# A minibinder against a FeoA-like protein, variant by variant

Our target was the ferrous iron transporter FeoA-like domain-containing protein from Corynebacterium: MHNPFSSSHPTPPESGSMRADQAPTDAVVELSAECLHNAIETQPALAVRLRELGFRPGTRVQIGRTVAGGARVVSVGTARYAVDAHTLRQLEVIPVEA

Our starting design was a minibinder of 79 residues: SRIYNFTVEWKGETIKIRAEEGKTSRAVSGKAIIDVFFTEKLAIFEVRSNENAELVDLLLYKVMSAFLETRNRVRAAKQ

The site centred on a target strand running from Ala79 to Val83, followed by Asp84 in a loop. On one side lay a helical face bearing Leu46, Arg49, Leu50 and Leu53. On the other lay the strand residues Arg65, Ala71 and Val73, with a loop carrying Val67 and Ala68. The binder paired its fifth strand with the central target strand, backbone to backbone, and laid its first helix across the sheet and loop.

All the structures and changes in binding that follow came from computation, with nothing measured at the bench. Each variant was built on, and compared with, the best design up to that point, which I'll call the reference.

## The paired strand

Let's begin with A43L, which ranked lower than the starting design. The binder's Ala43, in the fifth strand, used its backbone to hydrogen-bond with the target's Asp84. Leucine kept those bonds and added side-chain contact with Asp84, while binder Leu42 reached target Thr87. The extra contact did not pay, perhaps because a bulky, greasy group was a poor neighbour for a carboxylate.

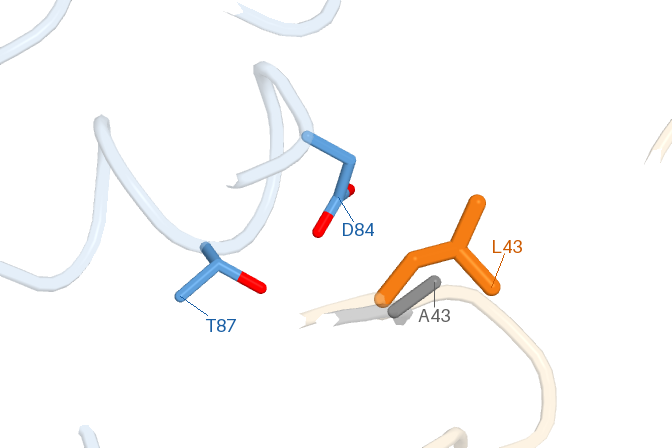
A43L is shown by target Asp84 and Thr87, with the old side chain in gray, the new one in orange and target residues in blue. Dashes in these pictures mark polar contacts in a single prediction; only those that persist from model to model count as bonds in the text.

One position along, I44Y also ranked lower. The binder's Ile44 had nestled among the target's Leu50, Leu53 and Val83. Tyrosine gave up Leu50 and hydrogen-bonded to target Arg49, which lost its contact with binder Phe37. Although binder Leu60 picked up target Val73, I would infer that the hydrophobic patch suited a compact aliphatic side chain better than a long ring with a polar tip.

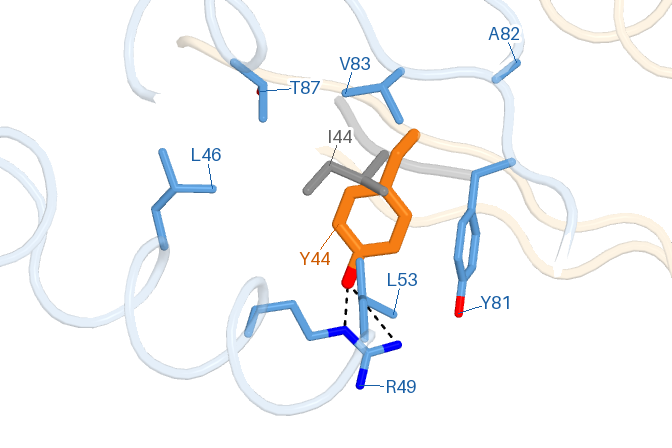
I44Y appears among target residues including Arg49, Leu53 and Val83.

## The helix and the edges of the site

Y61E ranked far higher and became the reference. On the binder's helix, Tyr61 had rested against the target's Val67. Glutamate preserved that contact and added a salt bridge to target Arg65. The likely advantage was that its methylene groups could still lie against the valine while its carboxylate met a positive charge.

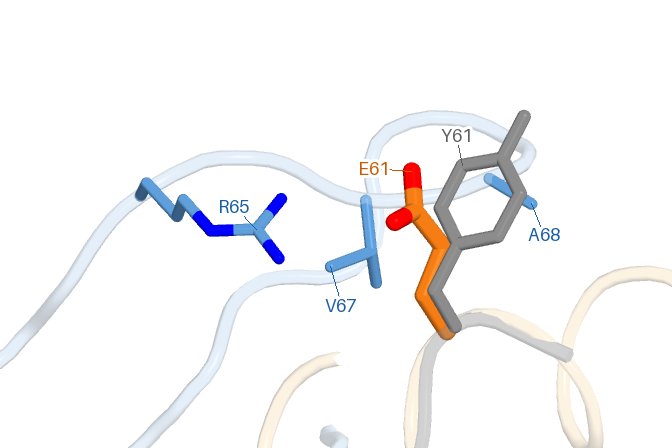
Here is Y61E with target Arg65, Val67 and Ala68.

With L68G, the design ranked far lower. The binder's Leu68, farther along the helix, had covered Ala68 in the target's loop. Glycine made no lasting contact, and binder Met64 came away from target Ala82, although binder Ile44 gained target Leu53. Glycine both removes hydrophobic surface and tends to destabilize helices, so either effect could have contributed.

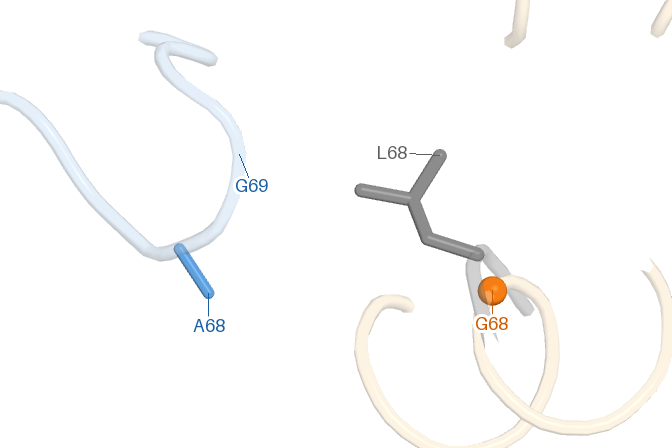
L68G is drawn beside target Ala68 and Gly69.

T24D ranked far lower too. The binder's Thr24, in a loop, had leaned on the target's Arg49 and hydrogen-bonded to it. You might expect aspartate to suit an arginine, but this variant could not be placed on the target with any certainty, so there were no trustworthy new contacts to explain the result.

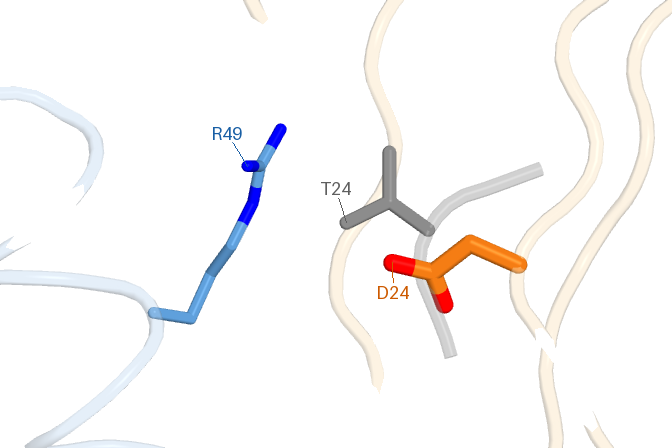
T24D is overlaid on the earlier design's pose, next to target Arg49.

## Around the target's Arg80 and Arg49

The variant D57Y ranked far below the reference. From the binder's helix, Asp57 had formed a salt bridge with the target's Arg80 and touched its Val73. Tyrosine spread over target Arg65, Val73 and Arg80, but had no charge to offer. Binder Glu61 also lost its bridge to Arg65, and binder Phe45 and Ala53 lost packing contacts. Binder Leu42 gained neighbours elsewhere, which apparently could not make up for the missing charge pairs.

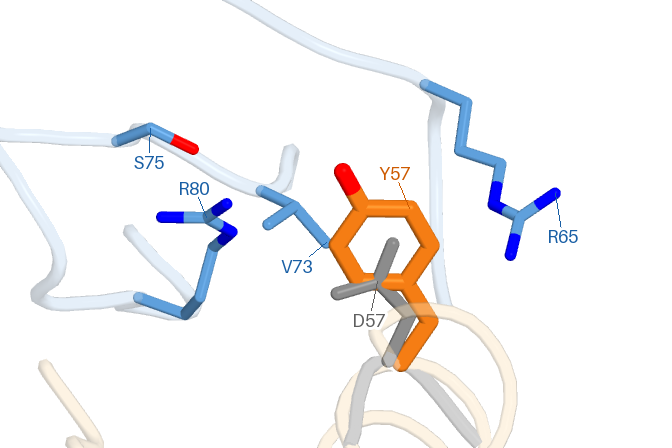
D57Y is shown with target Arg65, Val73, Ser75 and Arg80.

A smaller residue at the same position, D57T, likewise ranked far lower. Threonine only grazed the target's Arg65, Val73 and Arg80, and binder Phe45 again lost its side-chain contact with target Ala82. A large and a small neutral residue had now fared alike, which pointed to the salt bridge with Arg80 as the feature that mattered.

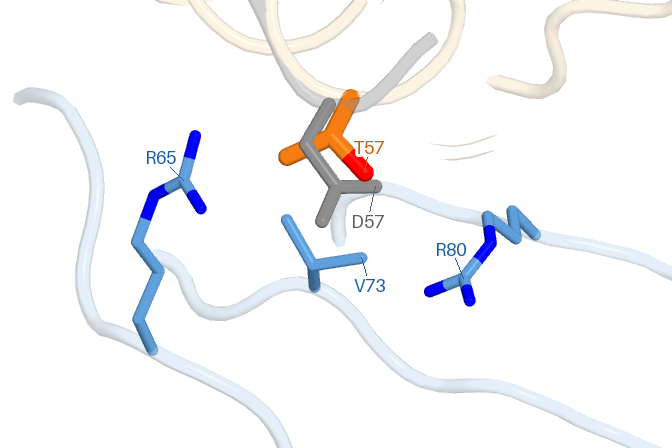
This view shows D57T with target Arg65, Val73 and Arg80.

Back on the fifth strand, E46L ranked much lower. The binder's Glu46 had lain against the target's Tyr81, and leucine kept that contact while adding target Ala79. These contacts alone did not explain the drop. One possibility was the loss of negative charge near target Arg49, with which Glu46 formed a salt bridge in later models.

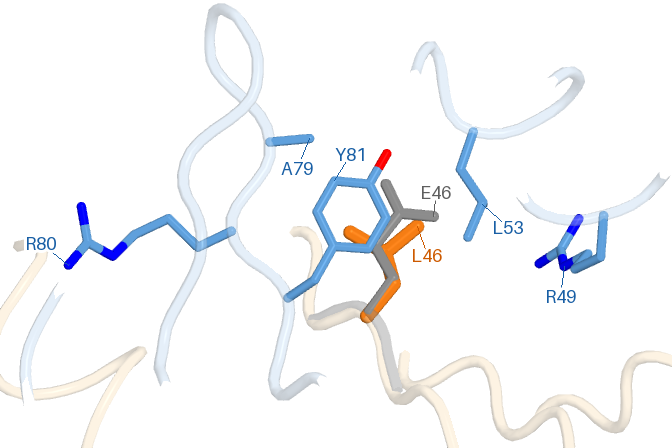
E46L appears with target residues including Arg49, Ala79 and Tyr81.

T24V ranked higher, and was carried forward alongside Y61E. Valine has nearly the shape of threonine, with a methyl in place of the hydroxyl. It stayed against the target's Arg49 without the hydrogen bond, while binder Met64 slipped off target Ala68. No new contact accounted for the gain, but a nonpolar group may have suited the aliphatic stem of the arginine, and the hydrogen bond seemed dispensable.

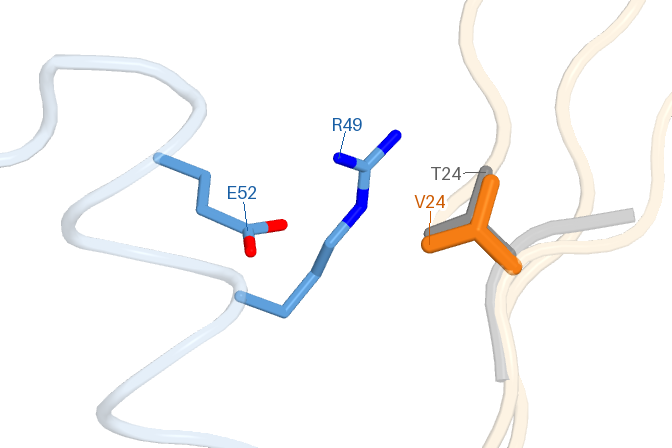
T24V is drawn with target Arg49 and Glu52.

## Across the strand and helix

The combination A43Y/D57W/L60M ranked far lower. Binder Tyr43 kept the backbone bonds to target Asp84, touched target Ala71 and hydrogen-bonded to the backbone of target Gly69. Binder Met60 had the same neighbours as the leucine it replaced, and binder Asp35 gained a salt bridge to target Arg49.

But consider the target's Arg80. Binder Trp57 touched only target Val73, so the salt bridge was gone, and Arg80 also lost its backbone pairing with binder Val47 and its contacts with binder Ala53 and Val56. That fitted the other results at position 57, though no single mutation could be assigned the blame.

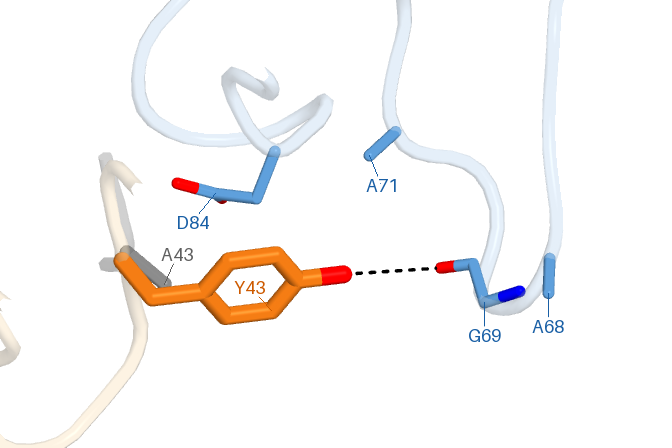
A43Y is shown among target Ala68, Gly69, Ala71 and Asp84.

K16T/F45I/V47A ranked higher, and all three mutations entered the reference. Position 16, on the binder's second strand, had no persistent contact with the target before or after. On the fifth strand, Ile45 kept the backbone bond to target Ala82 but lacked phenylalanine's side-chain contact, and Ala47 kept the backbone bond to target Arg80. Binder Met64 shifted from target Val67 to Ala68. Smaller side chains may have let the paired strands settle more comfortably, but none of these mutations was tested alone.

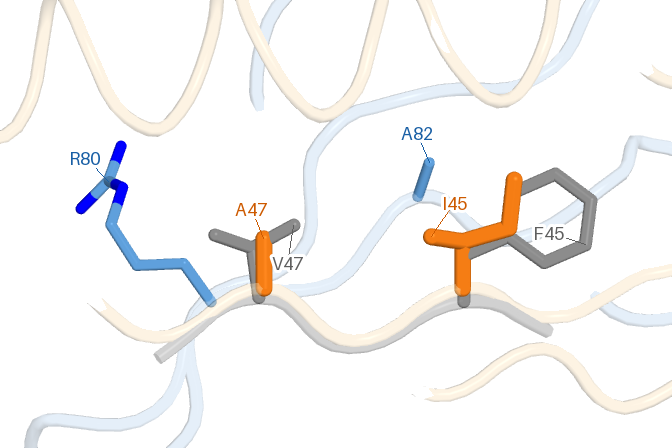
F45I/V47A appears with target Arg80 and Ala82.

A43E ranked lower than this new reference. The binder's backbone bonds to target Asp84 survived, but glutamate brought its own negative charge close to that aspartate, and binder Lys41 lost touch with target His86. Repulsion was a plausible cause, possibly on top of the cost of size suggested by leucine.

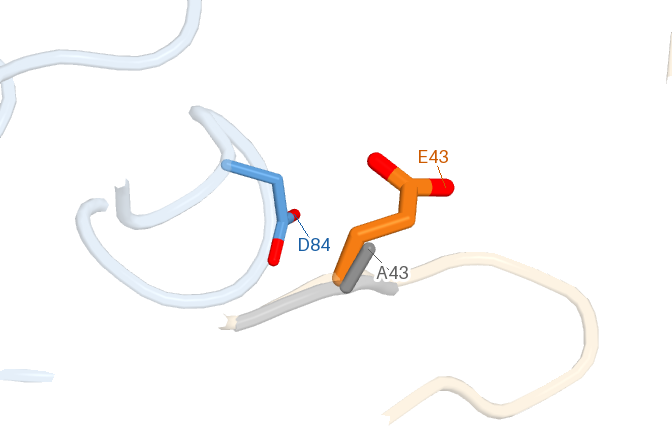
Here is A43E beside target Asp84.

For V24D/T39S/I45V, the ranking was far lower. This time binder Asp24 did form a salt bridge with target Arg49, in place of valine's nonpolar contact. However, binder Glu46 lost its own bridge to that arginine, and binder Phe37 left target Ala45. On the binder's fourth strand, Ser39 brushed target Gln43 where threonine had made no regular contact, while binder Val45 preserved the backbone bond to target Ala82. The acids may have competed for Arg49. The earlier T24D result made aspartate the natural suspect, without clearing the other mutations.

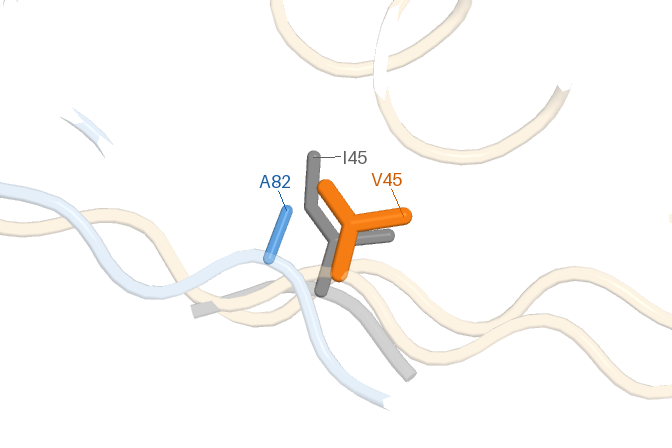
I45V is drawn next to target Ala82.

## The helix over the target's sheet and loop

E61L ranked below the reference. Leucine still lay against the target's Val67, but the salt bridge from binder Glu61 to target Arg65 disappeared. Tyrosine, glutamate and leucine had all reached that valine, so the preference for glutamate most likely came from its charge.

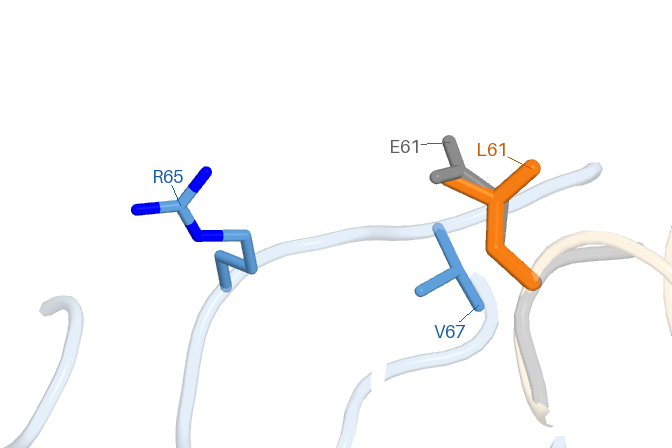
E61L is shown with target Arg65 and Val67.

M64I also came out lower in the ranking. The binder's Met64 had stretched across the target's Ala68, Ala71 and Ala82, whereas isoleucine reached only Ala82. Binder Ile44 and Ile45 gained contacts with target Leu46 and Ala82 respectively, and binder Lys41 lost target His86. A surface of alanines offers little to meet a side chain halfway, so it probably favored the long, flexible methionine over a shorter, branched residue.

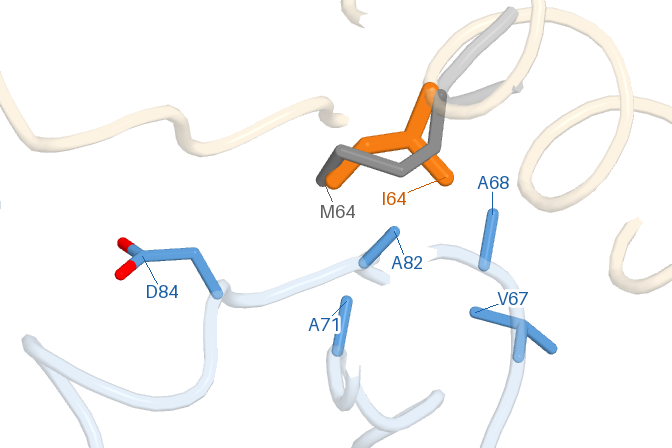
M64I appears with target residues including Ala68, Ala71 and Ala82.

## The strand near the target's Asp84

L42R/I45Y/A53Y ranked far lower. In the reference, binder Leu42 touched target Leu46 and His86, binder Ile45 paired with target Ala82, and binder Ala53 sat against target Arg80. The variant gave no reliable arrangement of the complex. A charge at a hydrophobic contact, or large rings in close quarters, might have been responsible, but their effects could not be separated.

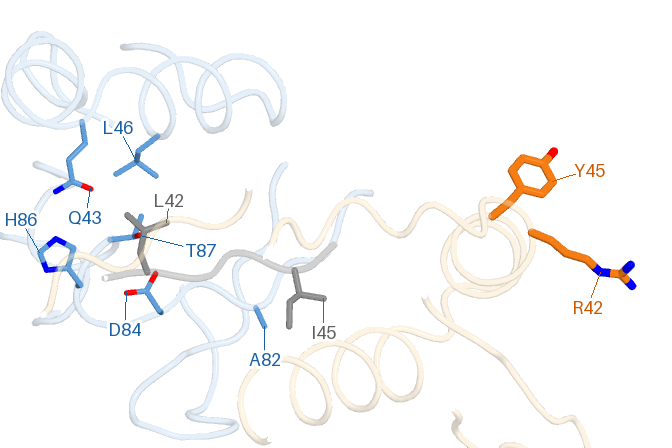
L42R/I45Y is superimposed on the earlier design's pose, with target residues including Leu46, Ala82 and His86.

With A43H, the design ranked lower. Like leucine, histidine retained the backbone bonds to target Asp84 and pressed its side chain against that residue. Binder Leu42 gained target Gln43 and binder Ile44 gained target Leu53, while binder Lys41 lost target His86. Aliphatic, acidic and aromatic replacements had each ranked below alanine, suggesting that small size was what this position needed.

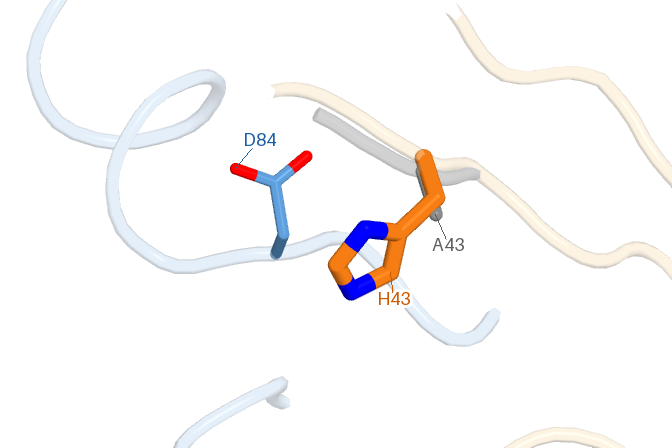
This view shows A43H with target Asp84.

L42M/I44K/L60A ranked far below the reference. Binder Leu42 had contacted target Leu46 and His86, binder Ile44 had met target Leu50 and Val83, and binder Leu60 had covered target Arg80, Tyr81 and Ala82. The variant's position on the target was too uncertain to read new contacts from. Lysine would have put a charge into a hydrophobic patch, and alanine would have removed much of the helix's cover over the strand, but both explanations remained conjecture.

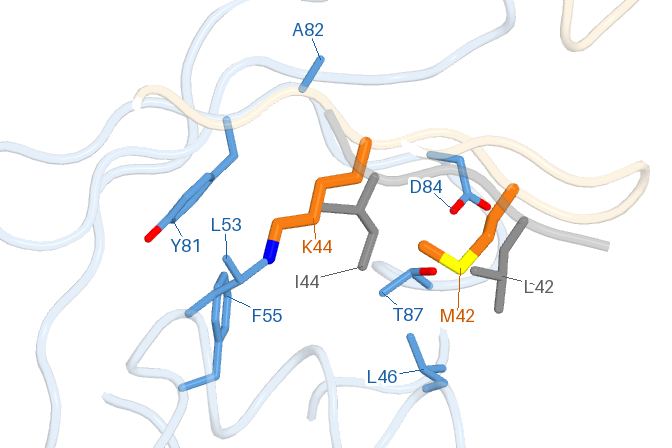
L42M/I44K is laid over the earlier design's pose, with target residues including Leu46, Leu53 and Tyr81.

## What this target wanted

The best design overall carried K16T/T24V/F45I/V47A/Y61E. It ranked far higher than the start, and its interface was predicted with confidence.

Here is its sequence: SRIYNFTVEWKGETITIRAEEGKVSRAVSGKAIIDVFFTEKLAIIEARSNENAELVDLLLEKVMSAFLETRNRVRAAKQ

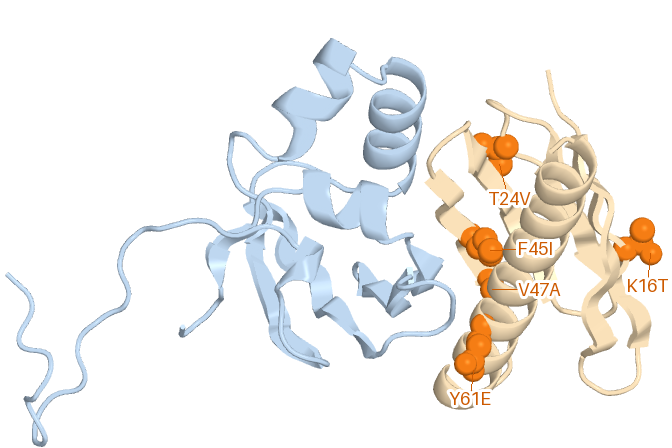
The whole final complex is shown with the target in pale blue, the binder in pale orange and the side chains that differ from the start as orange spheres.

So what should you take away? The predictions favored a binder strand paired through the backbones of positions 43, 45 and 47 with the target's Asp84, Ala82 and Arg80. Alanine was preferred at 43, while isoleucine at 45 and alanine at 47 were supported only as part of a combination.

Around that strand, they favored hydrophobic side chains of suitable reach. Binder Ile44 met target Leu50 and Val83, binder Val24 lay against target Arg49, and binder Met64 and Leu68 covered the target's alanine-rich surface. Binder Phe37, Leu42 and Leu60 added to this packing, though none was tested alone. The predictions also favored acids placed to meet the target's arginines: binder Glu46 for Arg49, Asp57 for Arg80 and Glu61 for Arg65.

For predicted binding, the things to avoid in the binder were neutral replacements for those acids, bulk at 43, tyrosine and possibly lysine at 44, shorter side chains at 64 and 68, and aspartate at 24. A nearby arginine did not by itself make an acid welcome, and extra contacts did not by themselves raise the ranking.